The surface covered by this nanobody was a helical face of ribonuclease P protein component 4 from an Altiarchaeales archaeon, where leucines and isoleucines lay among charged, mostly basic side chains. All structures and outcomes here were computed, so each change in binding is a prediction and not a measurement.

Target sequence: MVSRRRKRKDILKEEQRKIAKERIEILMKLAEMECKRGNLEIANDLVKLARRIGMKLNVKIPKEFKRRICRKCYSYLYPGISCRVRINSNEKRVEIKCFNCGYRNYYGYGREIKERRRAKFISKSLK

Starting nanobody: QVQLVESGGGSVQAGGSLRLSCAASGSISDFDAVAWFRQAPGKGREGVAVISDGTIYADAVKGRFTISQDNAKNTLYLQMNSLKPEDTAMYYCAADLIPMPPSLALRARFYDYWGQGTQVTVSS

Predicted complex (target, then binder):
């Protein structure tokens, strides 16, 4: 009796986590659309919902969306609308300043530098 | 496996009242959002009333409809008073495991659990 009831709950939870992953992706895409339309309050509520789903069902927000959420206030970040992006090549960092709370979100820049070095190397090899 | 089953629909004259019920096969208290939606022929599903982060009603039903939840009976209710012909629709019980912010609460796409619906017909 207890074992069968526990097994049913585990199956339901796993189905919910699968659905949750899909919902989070949809919500982040909708947040981008609403932010582009100027509906920042709706965009931020969509991020809030995506975060609530992830916390309740133990599902991480996919890595491709990490730079789209302010680490301090959790506003949706879209360059030119809700944030400003600056590249600091001396420090090898990307700075994303949130317009809602002023917090500066920093990320590594190693991928872009590697691509620049590859392009330079290829150009020299052709000469 | 949670199922939602609506009952209490029917035909009534304008100005009348109906009480809809939604029974859950699992525990309704497991849901952090419970709601009633409705769909008139040829239209999309529209939110009517929600219990989640507070209680929210569509403007068209404020003051006439009351949503309530009885966890002991595992049932969600919709009391519909002063019914109008424009209230004619298929009424659906809906639920979700996550609380709904007010700006999203009346949007059907954010609810994962649905009943099959009960018809309400209001004649003039």
């Amino acid at each position: 009796m207890v074992s069968r009831r526990r097994k049913r709950k585990d199956i339901l939870k796993e189905e919910q986590r699968k659905i949750a992953k899909e919902r989070i992706e949809i919500l982040m895409k909708l947040a981008e659309m609403e932010c582009k339309r100027g509906n920042l309050e709706i965009a931020n509520d969509l991020v809030k919902l995506a975060r609530r789903i992830g916390m309740k069902l133990n599902v991480k927000i996919p890595k491709e969306f990490k730079r789209r959420i302010c680490r301090k206030c959790y506003s949706y970040l879209y360059p030119g609308i809700s944030c400003r992006v600056r590249i600091n090549s001396n420090e090898k960092r990307v700075e994303i300043k949130c317009f809602n709370c002023g917090y500066r979100n920093y990320y590594g820049y190693g991928r872009e530098i590697k691509e620049r070095r590859r392009a330079k190397f290829i150009s020299k090899s052709l000469k | 496996q949670v199922q939602l089953v609506e009952s209490g629909g029917g035909s009534v004259q304008a100005g009348g009242s109906l009480r809809l019920s939604c029974a859950a096969s699992g525990s309704i208290s497991d849901f952090d959002a419970v709601a009633w939606f409705r769909q008139a022929p040829g239209k999309g599903r529209e939110g009517v009333a929600v219990i989640s982060d507070g209680t929210i009603y569509a403007d068209a039903v404020k003051g006439r409809f009351t949503i309530s939840q009885d966890n002991a009976k595992n049932t969600l209710y919709l009391q519909m008073n002063s019914l109008k012909p424009e209230d004619t629709a298929m009424y659906y019980c809906a639920a979700d495991l996550i609380p709904m912010p007010p700006s999203l609460a009346l949007r059907a796409r954010f609810y994962d659990y649905w009943g099959q619906g009960t018809q309400v017909t209001v004649s003039s």

Numbering runs sequentially along each chain, without an antibody scheme. In the starting model, CDR3 lay across the target's Leu27, Leu30, Leu46, Leu49 and Ile53. The binder's Asp32 (CDR1) paired with target Lys56, Asp53 (CDR2) with Arg52, and Asp96 and Asp112 (CDR3) with Arg23.

The first candidate carried P99E in CDR3, where the proline packed against target Arg52 and hydrogen-bonded to it through the backbone. It ranked worse than the start. No reliable pose emerged, so the cause was unclear, although replacing a proline can loosen a loop.

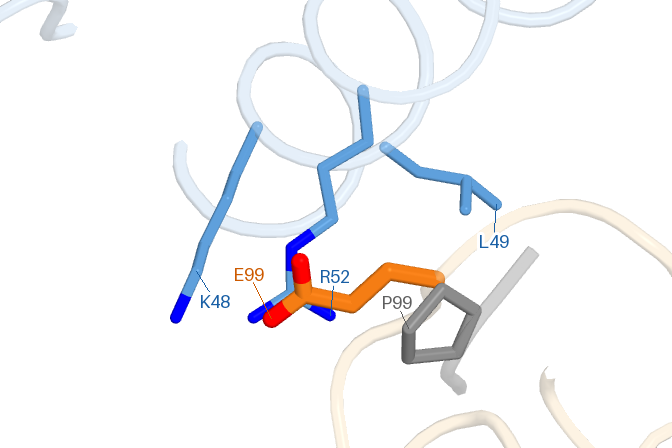
P99E laid onto the earlier pose, with the old side chain gray, the new one orange, and target Lys48, Leu49 and Arg52 blue. Dashes in these pictures mark polar contacts in a single prediction; a bond that most other predictions lack is treated as absent in the text.

The next candidate combined P99E with R109L, replacing a CDR3 arginine that rested on target Leu30. The pair gave a predicted gain and became the running best. Glu99 kept the proline's contacts and added a salt bridge to Arg52, while Leu109 only grazed Leu30. Binder Pro101 gained packing on Lys48 and Leu49, and Ser103 a backbone hydrogen bond to Asp45. R109L made the difference in this background, perhaps by removing positive charge near a basic target, but it was never tested alone.

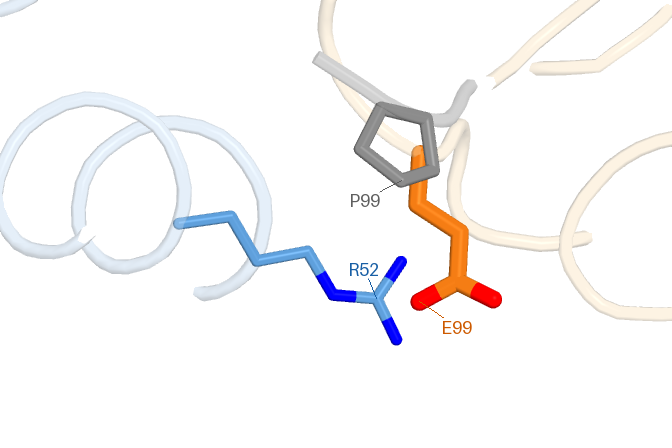
P99E beside target Arg52.

P101A removed the CDR3 ring that now lay against target Asp45, Lys48 and Leu49. The predicted loss was large, and the binder could not be placed with confidence. Proline probably supplied both a packing surface and a stiff backbone, which alanine could not replace.

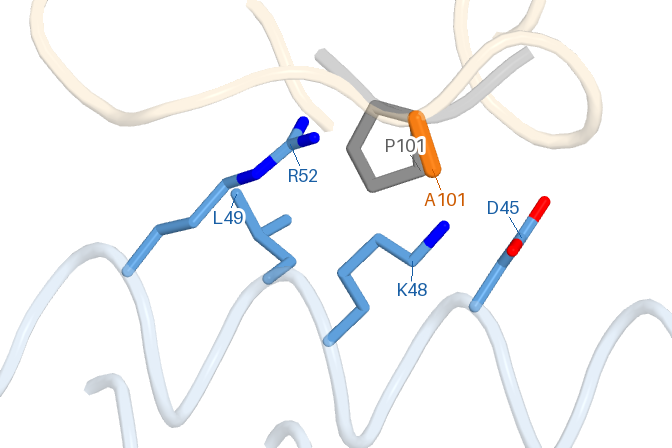
P101A laid onto the earlier pose, near target Asp45, Lys48, Leu49 and Arg52.

In CDR1, D32T replaced the aspartate that formed a salt bridge with target Lys56. This candidate ranked far worse. It had no dependable pose, but a neutral threonine would be expected to give up the attraction to the lysine.

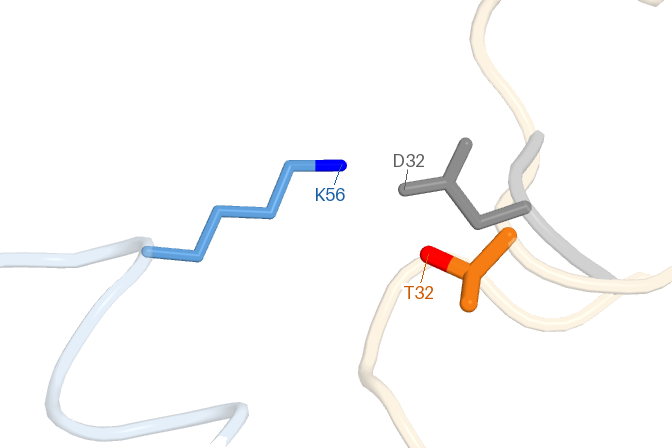
D32T laid onto the earlier pose, beside target Lys56.

D32S changed the same partner of Lys56, together with P102F at a CDR3 proline that only brushed target Asp45. A large predicted loss followed, with no trustworthy pose. The mutations could not be separated, though both neutral replacements for Asp32 were consistent with a need for its charge.

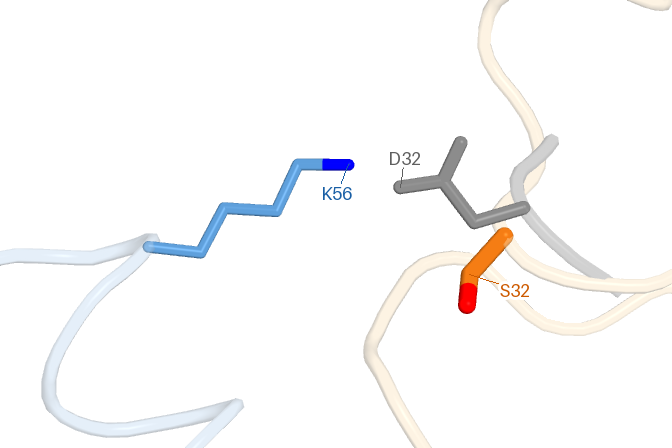
D32S laid onto the earlier pose, beside target Lys56.

P102K and R107L altered CDR3 residues at the fringe, the proline skimming target Asp45 and the arginine skimming Glu34 and Ile42. Together they ranked worse. Neither new side chain held a steady contact, and the pose shifted: binder Leu97 met target Leu12 and Ile19, and Ile98 met Gln16. The salt bridges from Asp32 and Asp53 disappeared, as did Leu97's backbone hydrogen bond to Lys56. Losing Pro102 may have reshaped the loop, but neither mutation was isolated.

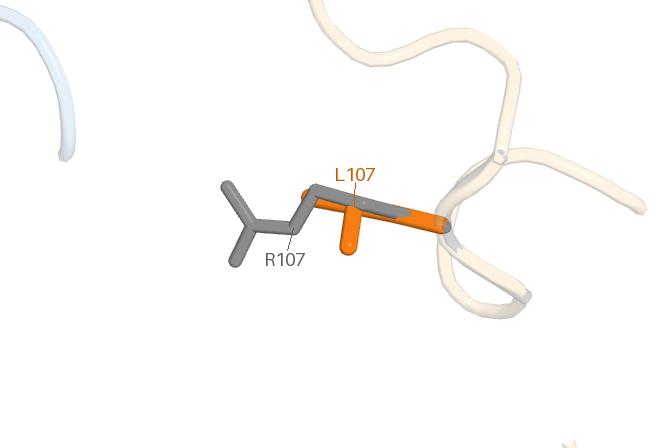
R107L, with the old binder laid onto the new pose and no target residue close enough to draw.

I98V trimmed a methyl group from a CDR3 side chain packed among target Leu49, Arg52, Ile53 and Lys56. It ranked better and was carried forward. Val98 kept these neighbors except Leu49, while the binder lost the Asp53 and Asp112 salt bridges and the Leu97 hydrogen bond. The contacts did not explain the gain; possibly the smaller side chain fitted more easily against the helix.

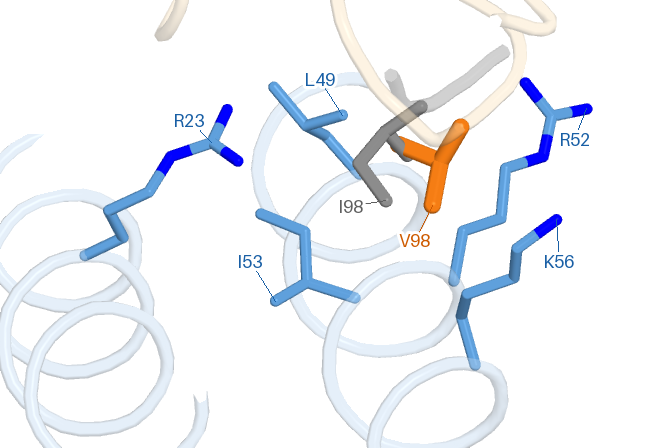
I98V among target Arg23, Leu49, Arg52, Ile53 and Lys56.

Next door, M100I put a branched side chain in place of a methionine lying on target Leu49. The ranking was essentially unchanged, so methionine stayed. Ile100 touched Leu49 and Arg52 only lightly. The Asp53 and Asp112 salt bridges returned and Ser103 lost its backbone hydrogen bond, changes that may have offset one another.

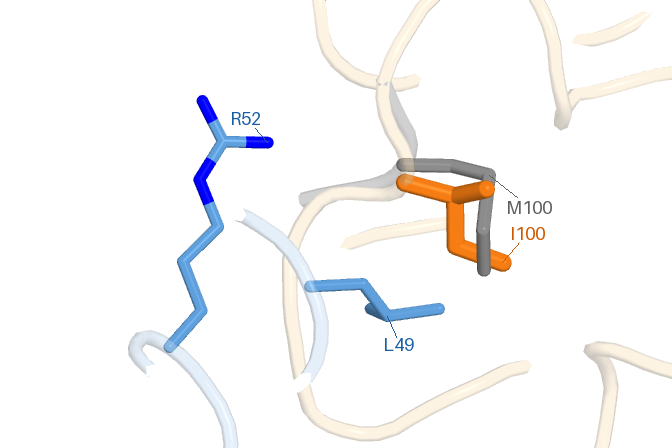
M100I near target Leu49 and Arg52.

D112Q neutralized a CDR3 aspartate that, in the running best, packed against target Arg23 without a salt bridge. The result was a predicted gain, and the mutation was kept. Gln112 retained the packing and added a hydrogen bond to Arg23. With binder Asp96 already pairing with that arginine, a longer, neutral partner may have suited it better than another acid.

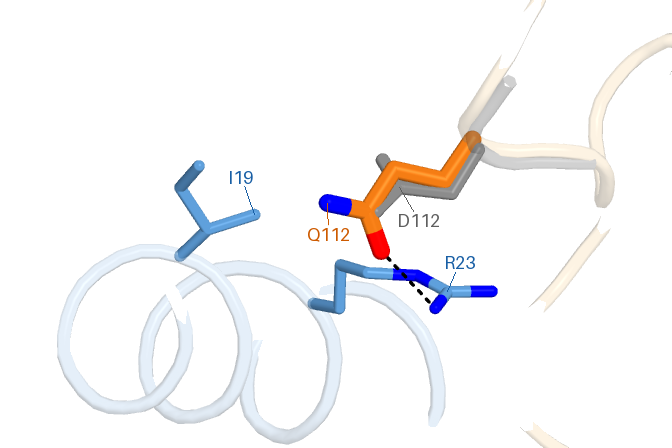
D112Q near target Ile19 and Arg23.

V98Y introduced an aromatic ring where the valine sat against target Arg52, Ile53 and Lys56. The candidate ranked worse. Tyr98 kept Ile53 and Lys56 but lost Arg52. Leu97 recovered its hydrogen bond and Ser103 reached target Ile42, but binder Met100 and Phe110 came off Leu49, and Gln112 lost its hydrogen bond. The ring probably crowded the loop, in keeping with valine having also outranked isoleucine.

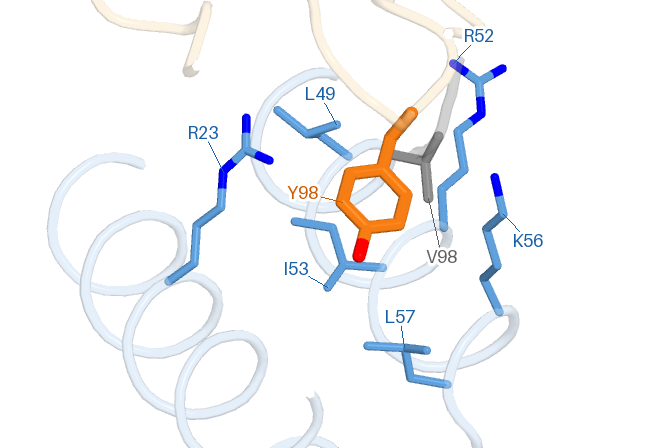
V98Y among target Arg23, Leu49, Arg52, Ile53, Lys56 and Leu57.

L97V and L104V shortened CDR3 leucines, the former packed on target Leu57 and the latter on Asp45, Leu46 and Leu49. They brought a predicted loss. Val97 merely grazed Lys56, and Val104 retained only Leu46. Both seemed too short to reach their former partners, though their shares of the loss were unknown.

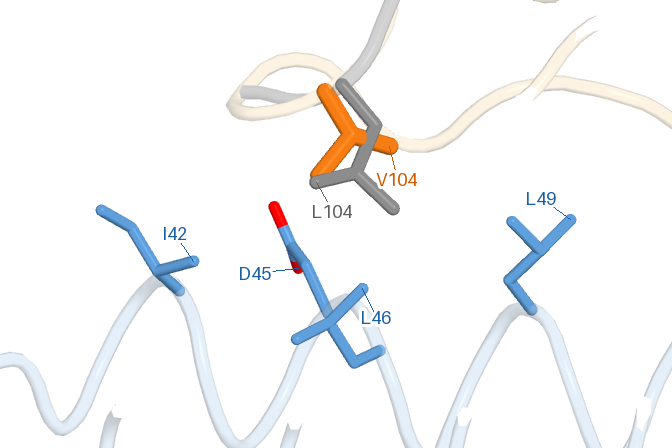
L104V near target Ile42, Asp45, Leu46 and Leu49.

V34T in CDR1 and R107Y in CDR3 changed residues that had no steady contact with the target. This candidate ranked about level with the running best and was not adopted. Neither new side chain engaged the target, which likely explained the indifference.

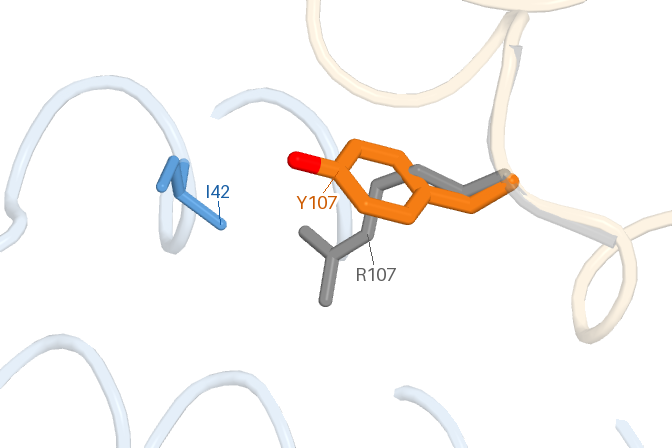
R107Y near target Ile42.

E99N removed the charge from the glutamate that met target Arg52 through packing, a salt bridge and a backbone hydrogen bond. Predicted binding hardly moved, and Glu99 remained. Asn99 kept only the backbone bond, while binder Asp53 resumed its salt bridge to Arg52. One acid apparently could stand in for the other.

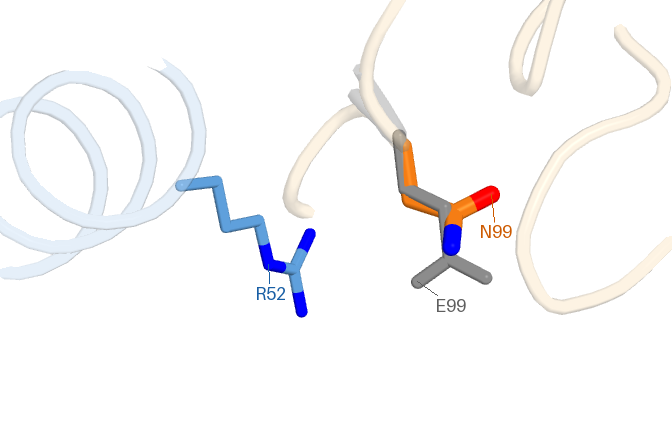
E99N beside target Arg52.

M100I was then tried in the background containing Gln112, with the methionine still on target Leu49. It made no appreciable difference to the ranking and was left out. This time Ile100 packed on Leu49, suggesting that either hydrophobic side chain could serve.

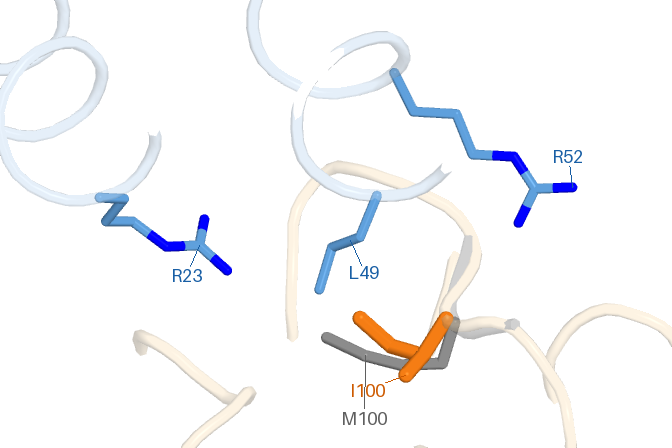
M100I near target Arg23, Leu49 and Arg52.

L104F enlarged the CDR3 leucine seated against target Asp45, Leu46 and Leu49. It ranked far worse. Phe104 kept Asp45 and Leu46 but exchanged Leu49 for Ile42, and binder Pro101 lost its packing on Lys48. The ring was probably too bulky for the leucine's place and disturbed the neighboring turn.

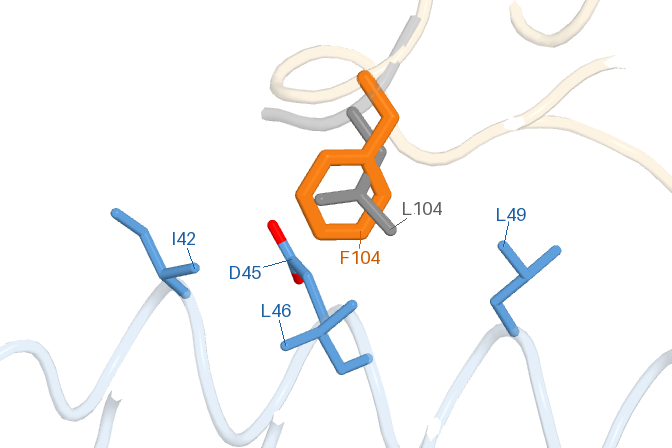
L104F among target Ile42, Asp45, Leu46 and Leu49.

The best design overall carried I98V, P99E, R109L and D112Q. It ranked far better than the start, and its predicted interface was confident.

Final nanobody: QVQLVESGGGSVQAGGSLRLSCAASGSISDFDAVAWFRQAPGKGREGVAVISDGTIYADAVKGRFTISQDNAKNTLYLQMNSLKPEDTAMYYCAADLVEMPPSLALRALFYQYWGQGTQVTVSS

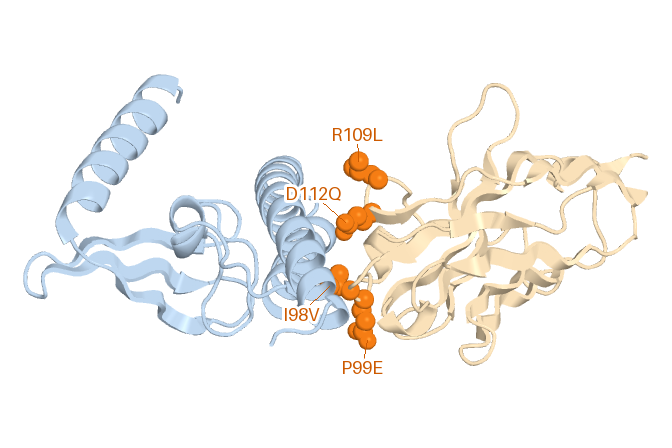
The final complex, with the target pale blue, the binder pale orange and the side chains that differ from the start as orange spheres.

The predictions favored a closely fitted, hydrophobic CDR3 with polar partners for the surrounding target charges. At its center, they favored a small branched valine at binder position 98 against Ile53, proline at 101 over Lys48 and Leu49, and leucine at 104 against Leu46 and Leu49. Position 100 accepted methionine or isoleucine. Leu97 on target Leu57, Ser103 bonded to Asp45, and Phe110 across Leu27, Leu30, Leu46 and Leu49 completed the modelled patch, though none was tested alone.

Around it, the predictions favored an acid at binder position 32 for target Lys56, and glutamine at 112 alongside Asp96 for Arg23. Position 99 held Arg52 through its backbone and accepted glutamate or asparagine in designs carrying Leu109, which was preferred to arginine alongside Glu99. The changes to avoid were aromatic rings at 98 or 104, loss of Pro101 or the charge at 32, shortening Leu97 and Leu104 together and, less certainly, replacing Pro102.